A minibinder against a bdelloid alpha-type protein kinase domain

The target was an alpha-type protein kinase domain-containing protein from Bdelloidea, possibly just one domain of it: MDGITKQSSYNFDQYAWPPDGDFYPGRFITDCVHLASGSCRAAYLGKDTSTNQPIVIKQFIAERVHASKLDRYWSEDIQASNIAQDITNKYNEYMNTSKPIYFVVPVVHHCFKDIGRPFRPSERVLIEPYLGDTYEKFNTNHGLVLKPVSQGLSMATLSHFSYHITRGQYLLCDLQGVKKKDRYILTDPVICSLNEQFGLTDLGEDGIRSFFANHQCTPLCERSWLKHPSPQPYPDHQNLHGTLFRI

The starting binder had 93 residues: MVKIVARDVRETDNVVEYVLVEEREGEEKPVAVISAYRESEDSYTLFVTYLRGGREDDDEEYERRPGEPVVIEVGDERIEIRGLEDVRELGRQ

The site centred on the target's P148 and the helical residues V149, S150, Q151, L153 and S154, with P219 nearby. The binder laid several strands across this patch, while its fifth strand met a more polar area around the target's N96, S98, K99, K179 and Y184.

All structures and binding outcomes here were computed, not measured. Each variant was built on and compared with the best design so far, called the reference. Replacements always refer to the binder, and the residues they touched belong to the target.

1. V33I+E56Q. V33 had packed against V149, S150, L153 and P219. E56 had formed a salt bridge with K99 and hydrogen bonds with S98, S154 and Y184. With these replacements in place, predicted binding was far weaker than for the reference, and no reliable pose emerged. Isoleucine may have crowded the site, or glutamine may have lacked a needed charge; the pair could not be separated.

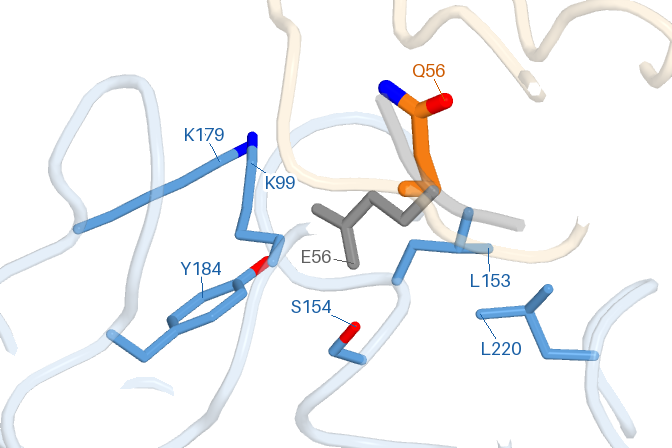
E56Q laid onto the reference pose, with the old side chain gray, the new one orange, and target residues including K99, S154, K179 and Y184 blue. In every panel, a dashed line is a polar contact in that particular model; the text goes by what most predictions agree on, which may be fewer bonds.

2. Y37F. The tyrosine, on the third strand, had rested against P148. With Y37F, the binder was predicted to bind about as tightly, and the reference stayed. Phenylalanine kept the contact, suggesting that the ring served here without its hydroxyl.

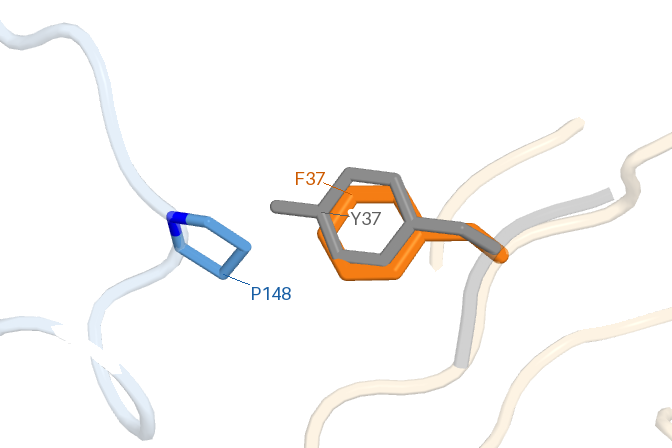
Y37F beside the target's P148.

3. P30S+D57G. P30 had touched P219, and D57 had hydrogen-bonded to K99 through its own backbone. Predicted affinity showed no real departure from the reference, so neither replacement was kept. Serine and glycine preserved those contacts, and binder V9 newly touched Q216. A backbone bond needs no particular side chain, which probably explains why glycine was tolerated.

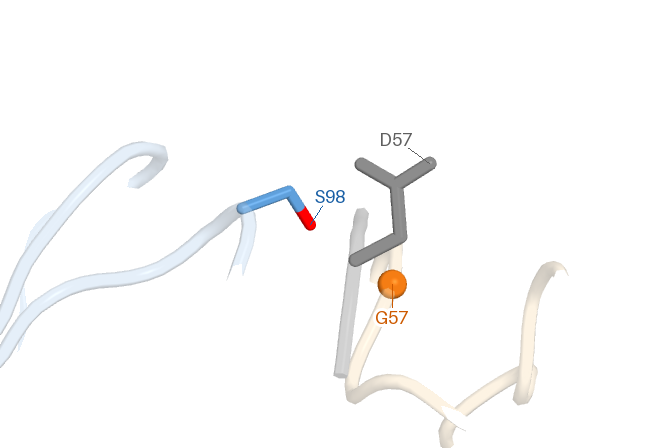
D57G near the target's S98.

4. T49L+D59W. T49 had hydrogen-bonded to the backbone of S150, and D59 had formed salt bridges with K99 and K179. Under these replacements, modelled binding was much worse, and the binder could not be placed with confidence. Both exchanged a small polar group for a larger hydrophobic one, so lost bonds or crowding at either position could have been responsible.

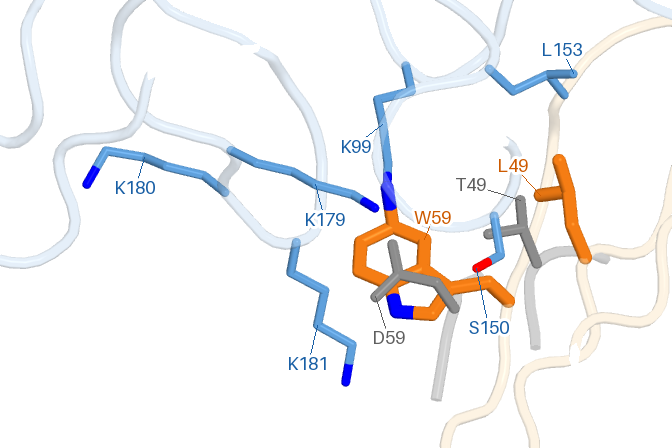
T49L+D59W with the target's S150, L153, K99 and K179.

5. E17Q. The glutamate, on the second strand, had packed against V149 and hydrogen-bonded to its backbone. Predicted engagement of the target waned sharply, leaving no trustworthy pose. Glutamine is nearly the same size, so the carboxylate itself probably mattered, perhaps as a stronger acceptor for a backbone NH.

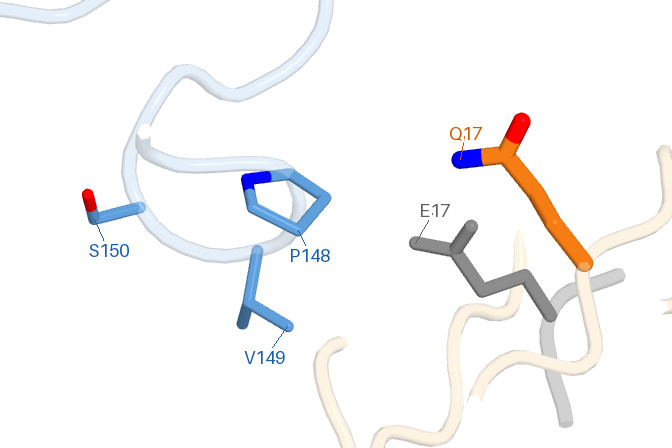
E17Q beside the target's P148, V149 and S150.

6. F47H. The phenylalanine, on the fourth strand, had lain against P148 and Q151. With F47H in place, predicted binding was stronger, and this variant became the reference. Histidine packed against S150 and Q151 and hydrogen-bonded to S150. Elsewhere, binder Y37 gained a hydrogen bond to Q151 and V9 reached V149, while E56 and D57 lost some contacts. A ring able to hydrogen-bond probably suited these polar neighbours better than a purely hydrophobic one.

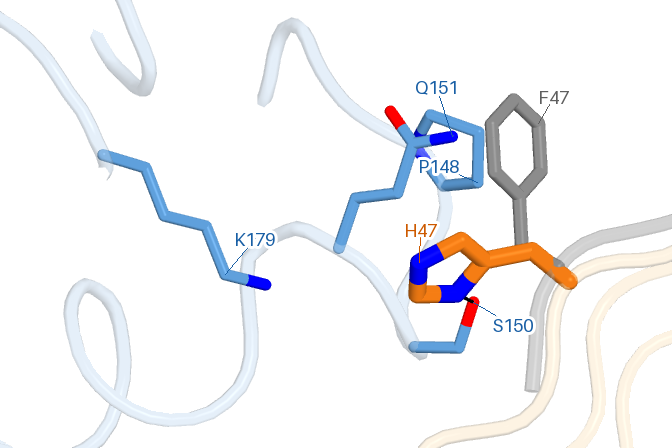
F47H among the target's P148, S150, Q151 and K179.

7. G54E+R55H+D59N. G54, in a loop, had only grazed L220. R55 had hydrogen-bonded to the backbone of N96, and D59 had paired with K99 and K179. With these replacements, the binder was predicted to bind far less tightly and had no dependable pose. As in variant 4, position 59 lost its negative charge, a plausible cause, though the shorter side chain at 55 or the loss of glycine's flexibility could also have contributed.

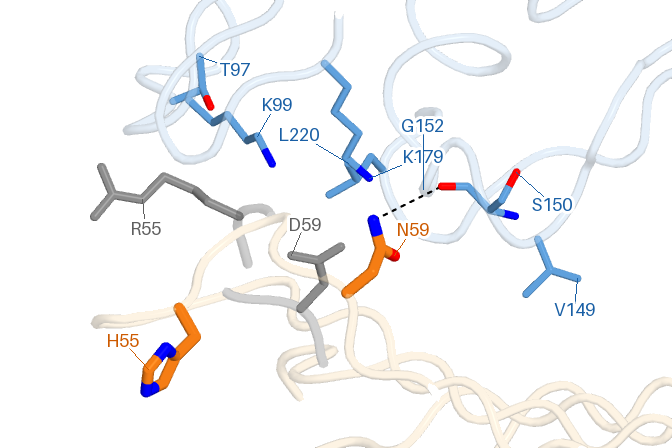
R55H+D59N with target residues including T97, K99, K179 and L220.

8. V33F+S35L+L51V. V33 had sat against V149, S150, L153 and P219, S35 had hydrogen-bonded to S150, and L51 had touched P219. Predicted affinity declined steeply from the reference, and no convincing complex formed. Larger side chains at 33 and 35 may have held the sheet away from the helix. Leucine also could not replace serine's hydrogen bonding, and valine shortened the reach toward P219.

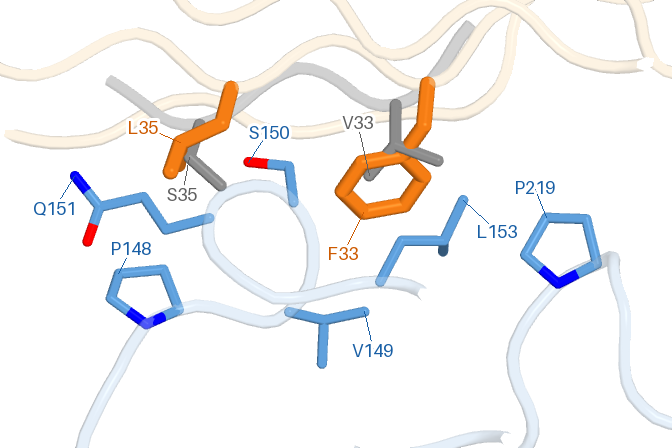
V33F+S35L facing the target's V149, S150, L153 and P219.

9. E56D+D57F. E56 had bonded to S98, K99, S154 and Y184, whereas D57 now only brushed S98 and K99. Under this pair, computed binding was much worse, with no reliable pose. Aspartate kept the charge but may have been too short to reach the same partners. The bulky ring at 57 was an equally possible cause.

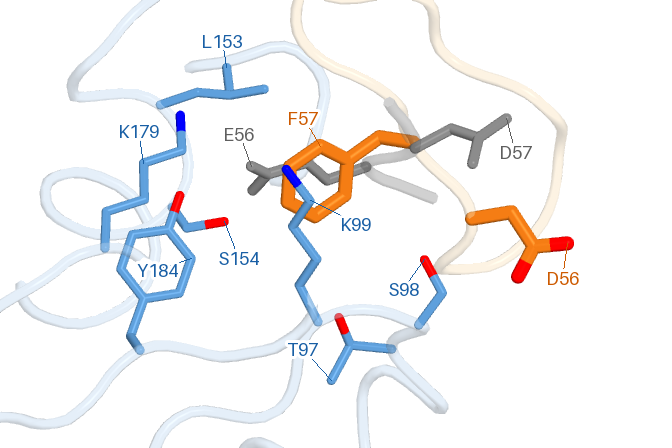
E56D+D57F laid onto the reference pose, near the target's S98, K99, S154 and Y184.

10. D57H. The aspartate had made only marginal contact with S98 and K99. Modelled engagement of the target fell off greatly. Histidine made a backbone hydrogen bond to K99, and E56 regained contacts, but binder V9 and V33 lost V149, and S35 lost its bond to the S150 backbone. Since glycine had been tolerated in variant 3, added bulk seemed a likelier cause than lost charge, perhaps by shifting the whole binder.

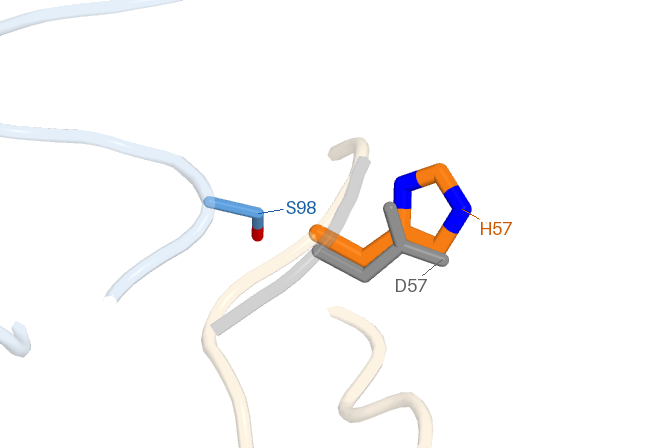
D57H near the target's S98.

11. Y37F+P66V. Y37 had packed against P148 and, since variant 6, hydrogen-bonded to Q151. P66, in a loop, had no lasting contact with the target. With both in place, predicted binding was stronger, and the pair was carried into the reference. F37 kept only the P148 contact, and V66 made no steady contact, so the interface did not explain the gain. Y37F alone had been neutral, but that was before F47H, so neither replacement could take the credit.

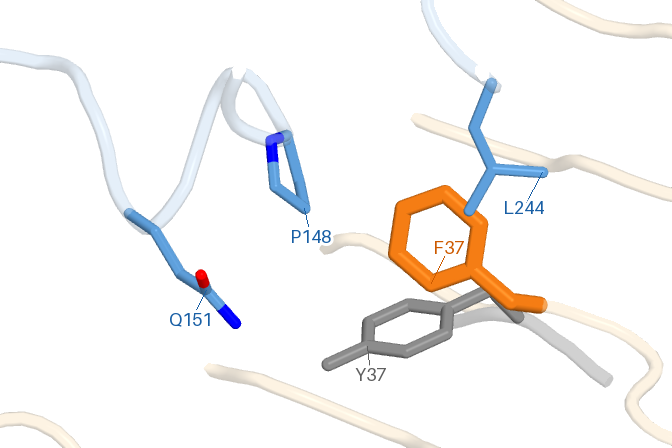
Y37F with the target's P148, Q151 and L244.

12. V33I+E77R. V33 had still touched V149, S150, L153 and P219, while E77 had no steady partner on the target. With this pair, the binder was expected to bind far less tightly. I33 lost V149, and S35 lost its bond to the S150 backbone, although E17 and E56 gained contacts. R77 remained uninvolved. Together with variants 1 and 8, this suggested little spare room at 33, though an indirect effect of the charge reversal could not be excluded.

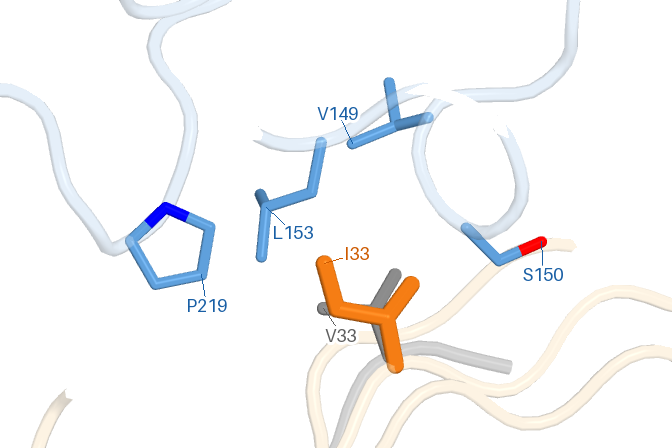
V33I against the target's V149, S150, L153 and P219.

13. V9S+R10Y. On the first strand, V9 had packed against V149, and R10 had just reached L244. Predicted affinity dropped far below the reference. Both new residues merely grazed Q216. Despite some new hydrogen bonds elsewhere, binder V33 lost V149, S35 lost its bond to the S150 backbone, and E56 lost a salt bridge it had been making with K179. Reduced hydrophobic cover over V149 was a plausible cause, but neither replacement was tested alone.

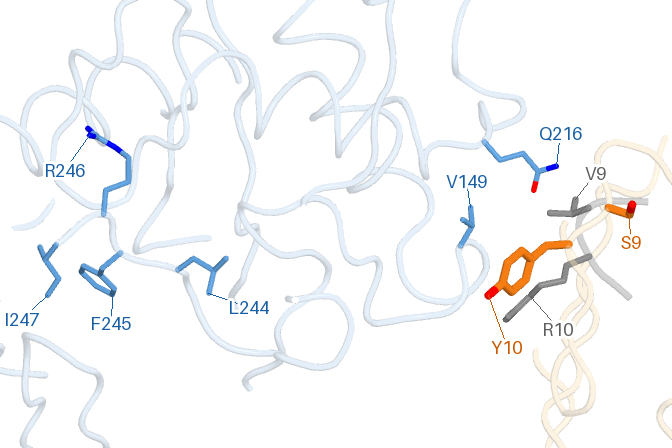
V9S+R10Y with target residues including V149, Q216 and L244.

14. Y18H+V19I+V33A. Y18 had no steady target contact, V19 had touched P219, and V33 had spanned V149, S150, L153 and P219. Under these replacements, modelled binding was better, and all three entered the reference. H18 only brushed V149, I19 kept P219, and A33 packed against just S150 and L153. Binder E17 also gained contact with P148. Alanine may have let the sheet settle more comfortably while the larger isoleucine covered P219, but the individual contributions remained unknown.

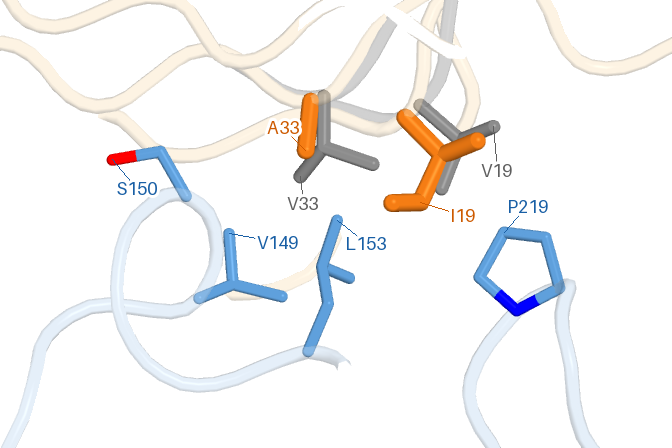
V19I+V33A beside the target's V149, S150, L153 and P219.

15. E56V. The glutamate had formed salt bridges with K99 and K179 and hydrogen bonds with S98, S154 and Y184. Predicted engagement of the target waned, and the reference stayed. Valine kept only the backbone bond to S98. Binder A33 and T49 also lost L153, and R55 lost T97. Consistent with variants 1 and 9, this position appeared to need both glutamate's charge and its length.

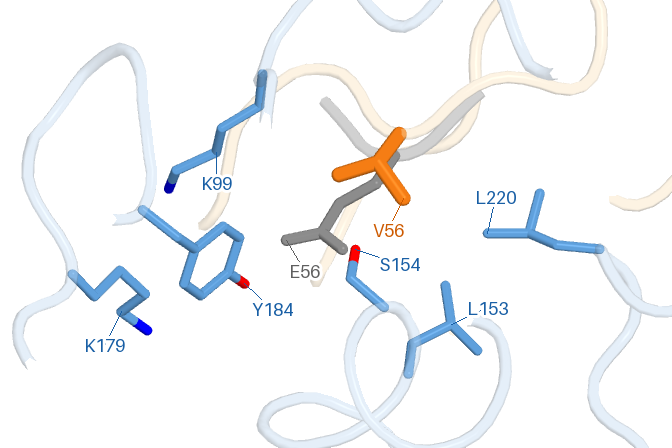
E56V among target residues including K99, S154, K179 and Y184.

The best design was variant 14, which carried Y18H+V19I+V33A+Y37F+F47H+P66V. It had a confidently modelled interface and was predicted to bind far better than the starting binder.

Its sequence was: MVKIVARDVRETDNVVEHILVEEREGEEKPVAAISAFRESEDSYTLHVTYLRGGREDDDEEYERRVGEPVVIEVGDERIEIRGLEDVRELGRQ

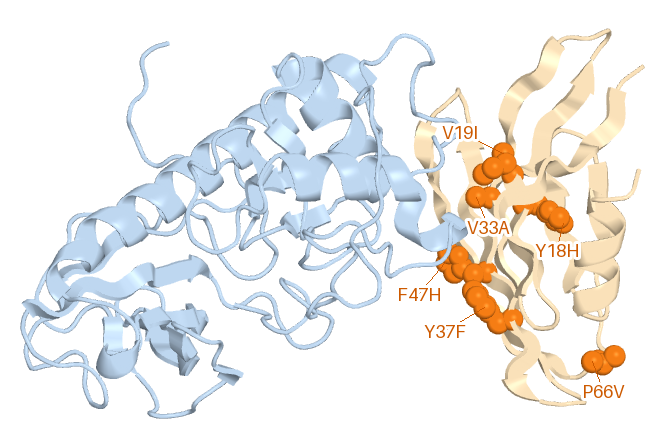
The final complex, with the target pale blue, the binder pale orange, and side chains that differ from the start as orange spheres.

Overall, the predictions favored a close, partly polar fit around the target's S150. The clearest evidence supported histidine at binder position 47, bonding to S150, and glutamate at 17, bonding to the V149 backbone. They also supported glutamate at 56, reaching K99, K179, S154 and Y184. Less directly, the predictions favored small hydroxyl side chains at 35 and 49, an acid at 59, and a small residue at 33. Hydrophobic contacts completed the interface, with V9 on V149, F37 on P148, and I19 and L51 on P219. The changes they disfavored were added bulk at 33, 35 or 49, a ring at 57, and loss of the acids at 17, 56 or 59, although only D57H, E17Q and E56V among these were tested alone.